# Side-chain replacements in a minibinder against a Paracoccus DUF6894 protein

This site posed a mixed chemical problem: acidic side chains lay among aromatic and aliphatic ones, so a binder had to cover nonpolar surface without stranding charges away from water. The target was a DUF6894 domain-containing protein from Paracoccus, possibly a single domain of it.

Target sequence: MPRFYFHLDYPSGTTKDPEGSDHPNLEAARIEARVGLRELAADYLVAGRLLEPHGISICNAAGECLTIVSAAEAITEIIPLDVLRLPASH

Starting 64-residue minibinder: SREEIVDTLAERALRSPKPRDMQYVKTRFGFWLSEEGLASLLSEEEIQEVLEAVLREVRRRLAQ

Modelled complex:
């Protein structure tokens, strides 16, 4: 199985994944990244803290960035945008 | 000290819901570092070095 590296992207910089993990394909790696971001966002929510990471960059062993999974993408899969919007007058 | 920081964060990882899931531990590392008040005290290079040391230590303790 190919090895993918999941680098965590912050506004201040990137924490690089030193080990990677093996997945059947890029789509499986994207699913793993979305799960990780969702769980991480839950920790920030419980702590009452502003979410710091913006997303995960999925790279191959050569260091090539294959795709980016944003925190917004992972969160909006679960929380509809209507729930996140400020209340509007009728 | 660096040794104390690594011990503290490894202990956090081992107490977490998924201590054997290295993807979970790697993803949570920054959150734990920030909760311990350490994120602003370390350079990006030092943070990366601490992450690698914590992963080694967690694996070592799980193998016991």
């Amino acid at each position: 199985m190919p090895r993918f590296y999941f680098h965590l992207d912050y506004p201040s910089g990137t924490t690089k994944d030193p080990e990677g993990s093996d997945h059947p394909n890029l789509e499986a790696a994207r699913i793993e990244a979305r799960v990780g971001l969702r769980e991480l966002a839950a920790d920030y929510l419980v702590a009452g803290r502003l979410l710091e990471p913006h997303g995960i960059s999925i790279c191959n062993a050569a260091g090539e960035c294959l795709t980016i999974v944003s925190a917004a993408e992972a969160i909006t899969e679960i929380i509809p945008l209507d729930v996140l919007r400020l209340p509007a007058s009728h | 000290s660096r040794e104390e920081i690594v011990d503290t964060l490894a202990e956090r990882a081992l107490r977490s819901p998924k201590p054997r899931d290295m993807q979970y531990v790697k993803t949570r590392f920054g959150f734990w570092l920030s909760e311990e008040g350490l994120a602003s005290l370390l350079s990006e290079e030092e943070i990366q070095e601490v992450l690698e040391a914590v992963l080694r230590e967690v694996r070592r303790r799980l193998a016991q």

All structures and binding effects were computed, not measured. Each design was compared with the parent sequence, meaning the best one up to that point.

## p.Thr27Phe

The p.Thr27Phe variant was a keeper, predicted to bind far better. In binder helix 2, threonine had rested against target Gly36 and Leu40. Phenylalanine kept Gly36 and reached target Phe6 and Ile56, probably filling nonpolar space left open beside the glycine. Binder Gln23 and Phe31 also gained hydrogen bonds to target Glu32 and Arg49, respectively. This became the parent sequence.

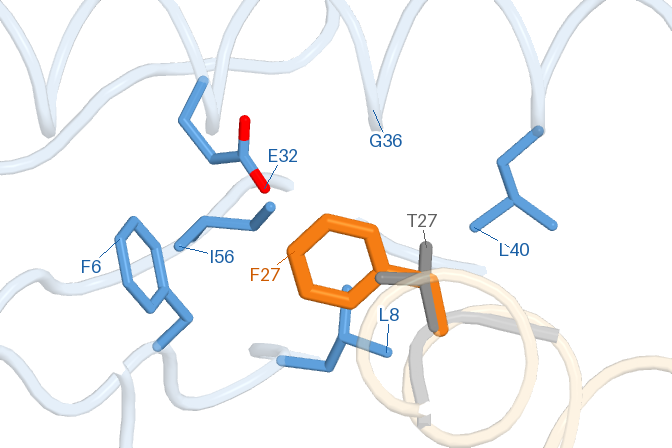
Close-up of p.Thr27Phe, with the old side chain gray, the new one orange, and target residues including Phe6, Gly36 and Ile56 blue. Here and below, any dashes link polar atoms that lie close in one sampled model; the description keeps to bonds found in a majority of the models.

## p.Phe27Glu and p.Glu35Asp

With p.Phe27Glu and p.Glu35Asp, the modelled complex held much less tightly. Glutamate lost target Phe6 and Ile56, plausibly leaving a charge in greasy surroundings. Binder Asp35 gained a salt bridge to target Arg49, which did not rescue the pair.

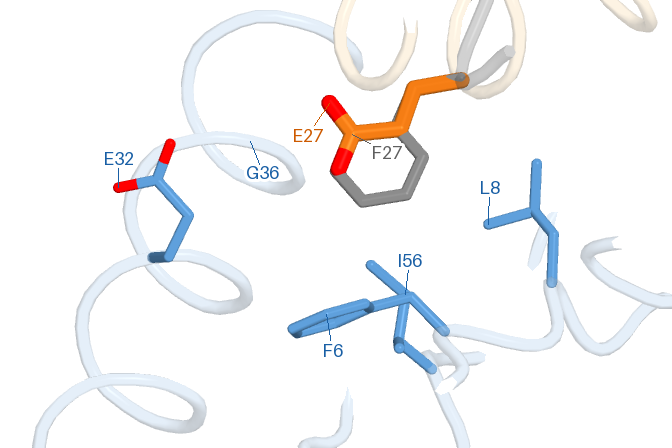
p.Phe27Glu beside target Phe6, Gly36 and Ile56.

## p.Ser34Arg

Given p.Ser34Arg, the binder was expected to bind worse. This helix 2 serine had hydrogen-bonded to target Arg49 and Glu52. Arginine instead met target Tyr10 and paired with Glu52, while binder Phe31 lost its backbone hydrogen bond to Arg49. Loosening the hold on Arg49 may have outweighed the new contacts.

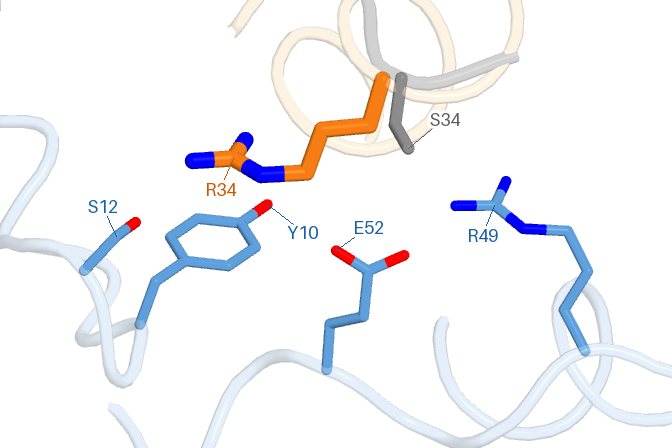
p.Ser34Arg with target Tyr10, Arg49 and Glu52.

## p.Ile47Lys and p.Leu55His

Introduced into helix 3, p.Ile47Lys and p.Leu55His were a predicted setback. Isoleucine had grazed target Thr15, and lysine found no lasting partner. Histidine stayed on target Pro18 but exchanged packing against Glu19 for a hydrogen bond. Either loss of hydrophobic character could have mattered.

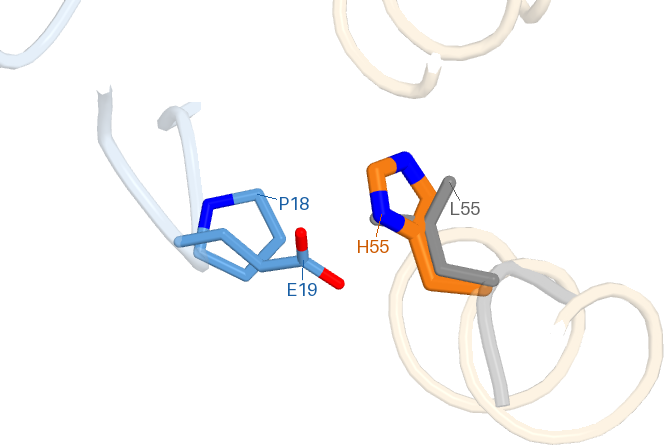
p.Leu55His beside target Pro18 and Glu19.

## p.Phe27Ile

The p.Phe27Ile variant was dropped for weaker predicted binding. Like threonine, isoleucine touched target Gly36 and Leu40 but missed Phe6 and Ile56, and hydrogen bonds from binder Gln23 and Phe31 disappeared. Hydrophobicity without the ring's reach was apparently insufficient.

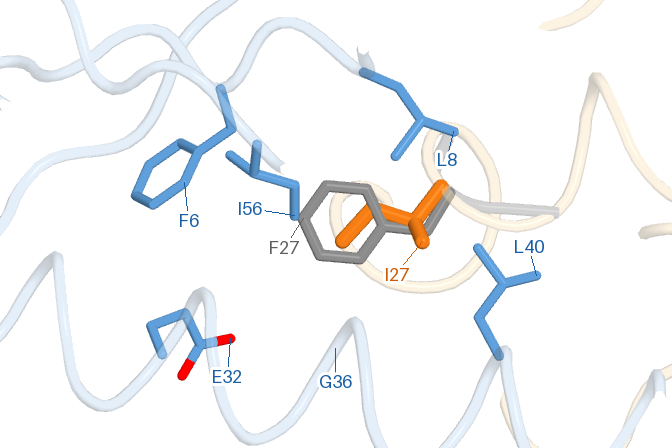
p.Phe27Ile among target Phe6, Gly36, Leu40 and Ile56.

## p.Glu44Tyr and p.Gln48Met

The complex carrying p.Glu44Tyr and p.Gln48Met was computed to be far weaker. The original helix 3 residues had hydrogen-bonded to the target backbone at Thr14 and Lys16, respectively. Methionine lacks glutamine's amide, a possible cause, but the variant could not be placed reliably enough to tell.

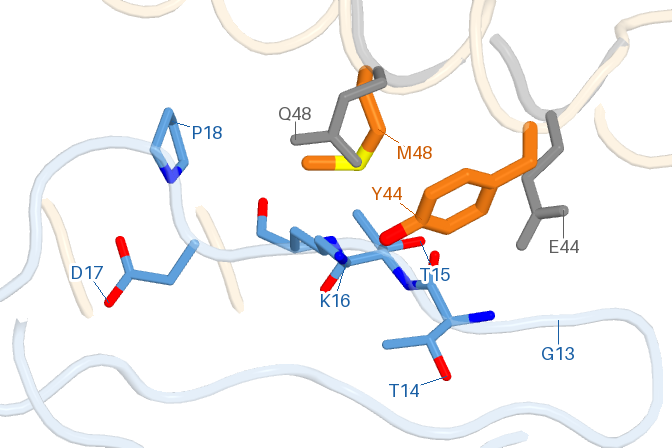
p.Glu44Tyr and p.Gln48Met overlaid on the parent pose near target Thr14 and Lys16.

## p.Phe31Tyr and p.Leu55Phe

With p.Phe31Tyr and p.Leu55Phe, the binder was expected to bind much worse. Phe31, in helix 2, had lain against target Asp43, Tyr44, Ala47 and Arg49. Tyrosine lost Ala47, Phe55 kept leucine's partners, and binder Gln23 lost its bond to target Glu32. The hydroxyl may have fitted poorly, though these modest shifts hardly explained so large a drop.

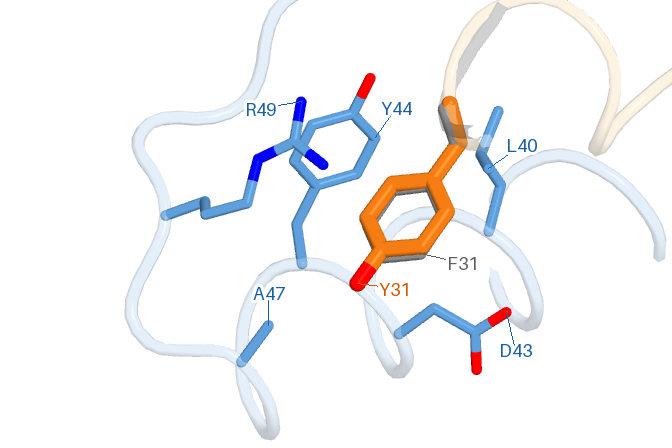
p.Phe31Tyr with target Asp43, Tyr44, Ala47 and Arg49.

## p.Gln23Arg

Introduced into helix 2, p.Gln23Arg was a large predicted setback. Glutamine had contacted target Phe6 and hydrogen-bonded to Ser21 and Glu32. Arginine retained only Glu32, and its salt bridge seemingly did not repay those losses in this background.

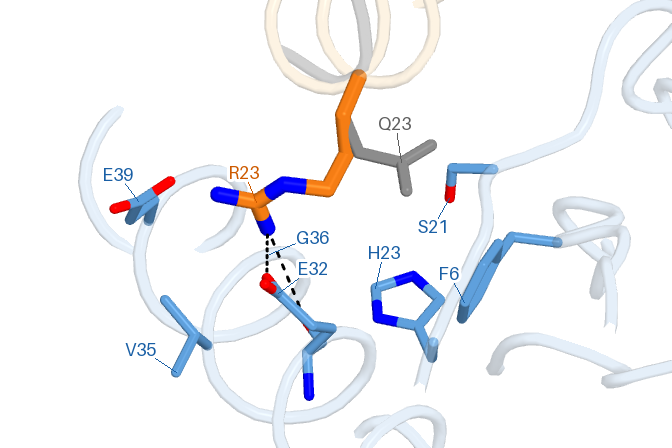
p.Gln23Arg near target Phe6, Ser21 and Glu32.

## p.Arg28Asp and p.Phe31Trp

The variant with p.Arg28Asp and p.Phe31Trp was discarded, its predicted binding far worse. Arg28, in helix 2, had paired with target Asp43 and bonded to the Glu39 backbone. Aspartate might have repelled those acids, and tryptophan might have crowded its site, but no dependable bound arrangement emerged to show either.

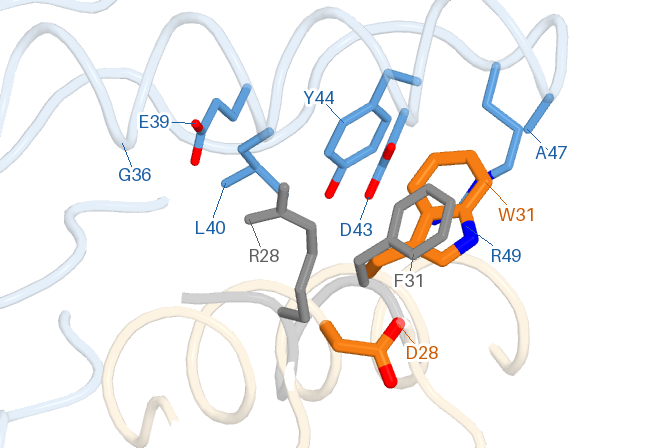
p.Arg28Asp and p.Phe31Trp overlaid on the parent pose near target Glu39, Asp43 and Tyr44.

## p.Leu51Glu and p.Arg59Lys

With p.Leu51Glu and p.Arg59Lys in helix 3, the modelled complex was much weaker. Glu51 still touched target Pro18 and Lys59 still paired with target Glu19, although binder Phe31 lost its backbone hydrogen bond. Pressing a carboxylate against proline's nonpolar ring was one plausible cost.

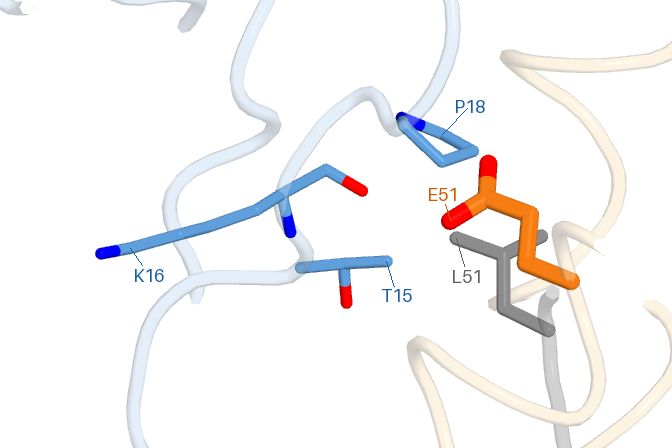
p.Leu51Glu beside target Thr15, Lys16 and Pro18.

## p.Gln23Arg and p.Leu51Phe

Given p.Gln23Arg and p.Leu51Phe, the binder was expected to bind better, and both entered the parent sequence. Arg23 again paired with target Glu32, while Phe51 covered target Thr15 as well as Pro18. Binder Lys26 gained a salt bridge to target Glu19, though binder Lys18 lost its own to Glu39 and Arg28 shed some packing. Since p.Gln23Arg alone had fared badly, the rescue pointed to phenylalanine, probably through its broader nonpolar face.

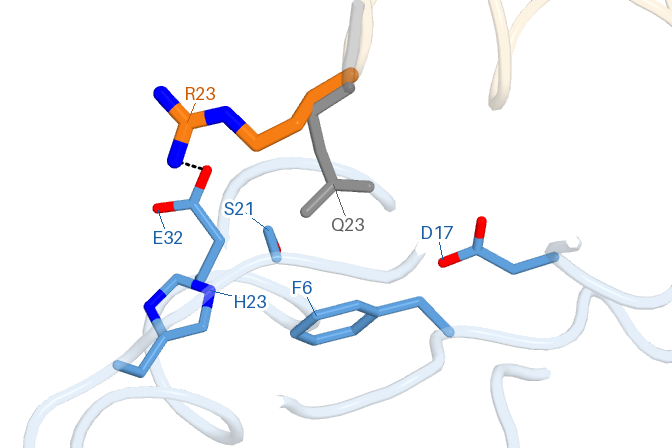
p.Gln23Arg with target Phe6, Asp17 and Glu32.

## p.Gly30Thr and p.Phe31Trp

Together, p.Gly30Thr and p.Phe31Trp were a major setback for predicted binding. Gly30, in helix 2, had only brushed target Tyr10 and Glu52, whereas Phe31 had been well packed. The variant's placement was uncertain. Tryptophan was again a suspect, but was never tested alone.

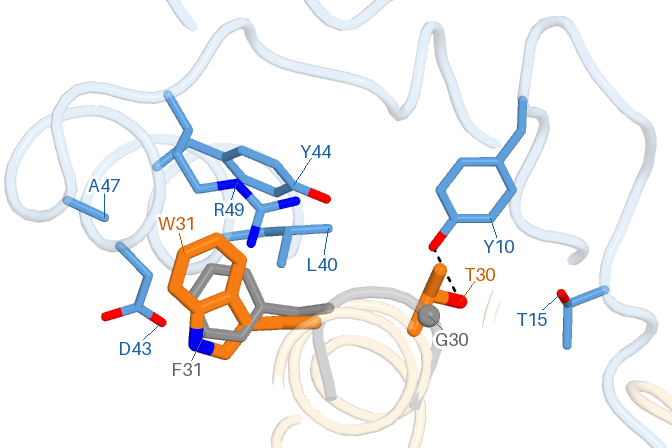
p.Gly30Thr and p.Phe31Trp with target Tyr10, Tyr44 and Ala47.

## p.Leu55Ala and p.Arg59Phe

The variant with p.Leu55Ala and p.Arg59Phe was dropped, with far weaker computed binding and no trustworthy binding geometry. Alanine presumably gave up leucine's packing against target Pro18, and phenylalanine could not replace the salt bridge to target Glu19.

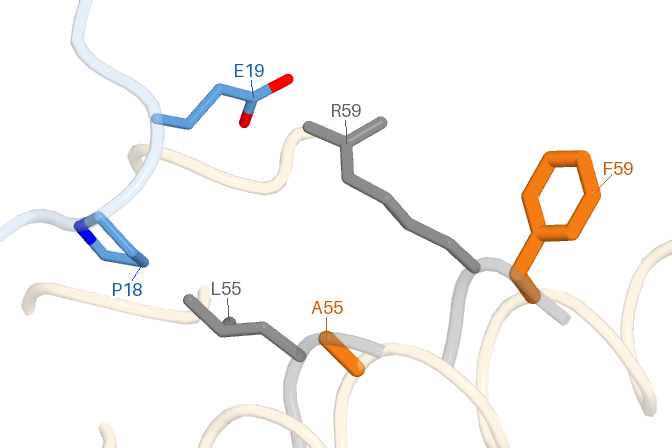
p.Leu55Ala and p.Arg59Phe with target Pro18 and Glu19.

## p.Arg23Phe and p.Arg59Asn

The complex with p.Arg23Phe and p.Arg59Asn was predicted to hold less tightly. Phe23 contacted target Phe6, His23 and Glu32, and Asn59 hydrogen-bonded to target Glu19. Both arginine salt bridges were gone, suggesting that neutral contacts did not make up for charge pairing here.

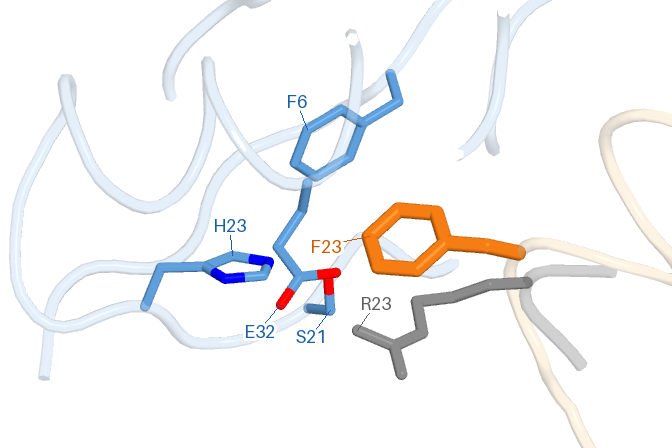
p.Arg23Phe near target Phe6, His23 and Glu32.

## p.Phe27Ile alongside Arg23 and Phe51

Given p.Phe27Ile, this parent sequence too was expected to bind worse. Phenylalanine had touched target Phe6, Leu8, Gly36 and Ile56. Isoleucine kept only Gly36, again suggesting that reach mattered.

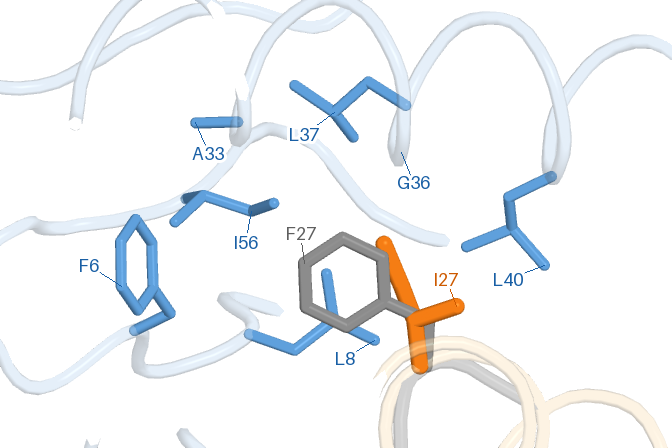
p.Phe27Ile among target Phe6, Leu8, Gly36 and Ile56.

## p.Arg28His and p.Glu35His

Introduced together, p.Arg28His and p.Glu35His were neutral for predicted binding and were not kept. His28 exchanged the salt bridge to target Asp43 for a hydrogen bond and extended its packing from Leu40 to Glu39 and Asp43, perhaps an even trade. Binder position 35 still only skimmed target Arg49.

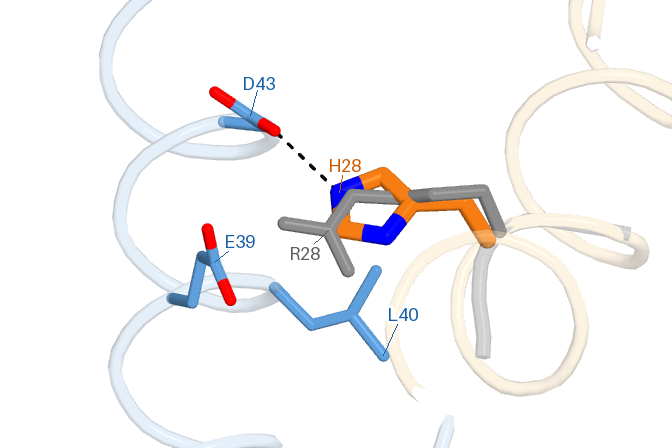
p.Arg28His beside target Glu39, Leu40 and Asp43.

## p.Arg28His and p.Gly30Arg

The variant with p.Arg28His and p.Gly30Arg was a keeper, predicted to bind better. His28 made the same contacts as in the preceding design. Arg30 spanned a gap that glycine could not, lying against target Tyr10 and hydrogen-bonding to Ser12 and Thr15. That made arginine the likelier contributor, although it was never tested alone.

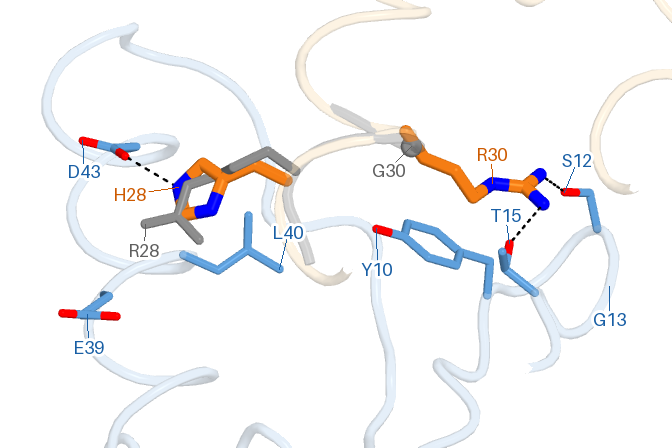
p.Arg28His and p.Gly30Arg with target Tyr10, Ser12, Thr15 and Asp43.

## The resulting binder

The best design carried p.Gln23Arg, p.Thr27Phe, p.Arg28His, p.Gly30Arg and p.Leu51Phe. Its interface was modelled with confidence, and its predicted binding was far better than the starting binder's.

Final sequence: SREEIVDTLAERALRSPKPRDMRYVKFHFRFWLSEEGLASLLSEEEIQEVFEAVLREVRRRLAQ

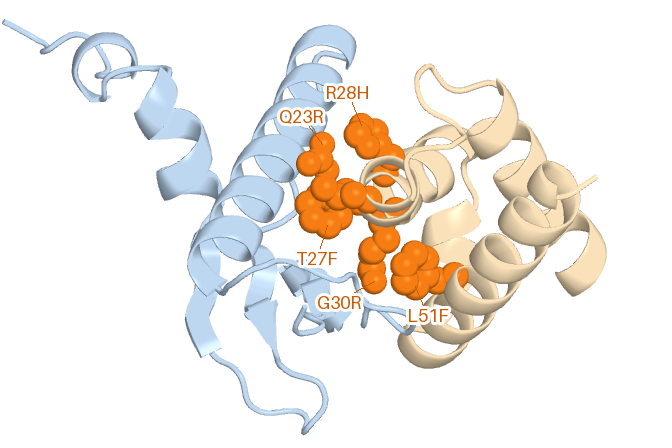
The whole final complex, with the target pale blue, the binder pale orange, and side chains differing from the start as orange spheres.

In binder helix 2, the predictions favored phenylalanine at 27, reaching past target Gly36 to Phe6 and Ile56, and retaining Phe31 against target Tyr44 and Ala47. Around those rings they favored polar side chains: Arg30 toward target Ser12 and Thr15, histidine or arginine at 28 toward target Asp43, and a small Ser34 beside target Arg49. Arg23, facing target Glu32, was favored only in company with Phe51.

In helix 3, they favored nonpolar Phe51 and Leu55 over target Pro18, with hydrogen-bonding Glu44 and Gln48 left intact and Arg59 facing target Glu19, although that evidence came from paired replacements.

They disfavored smaller side chains at binder position 27 and arginine at 34. With less certainty about individual blame, they also argued against acids at 27, 28 or 51 and larger aromatics at 31. A new salt bridge was not enough to improve predicted binding when it came at the cost of existing packing and hydrogen bonds.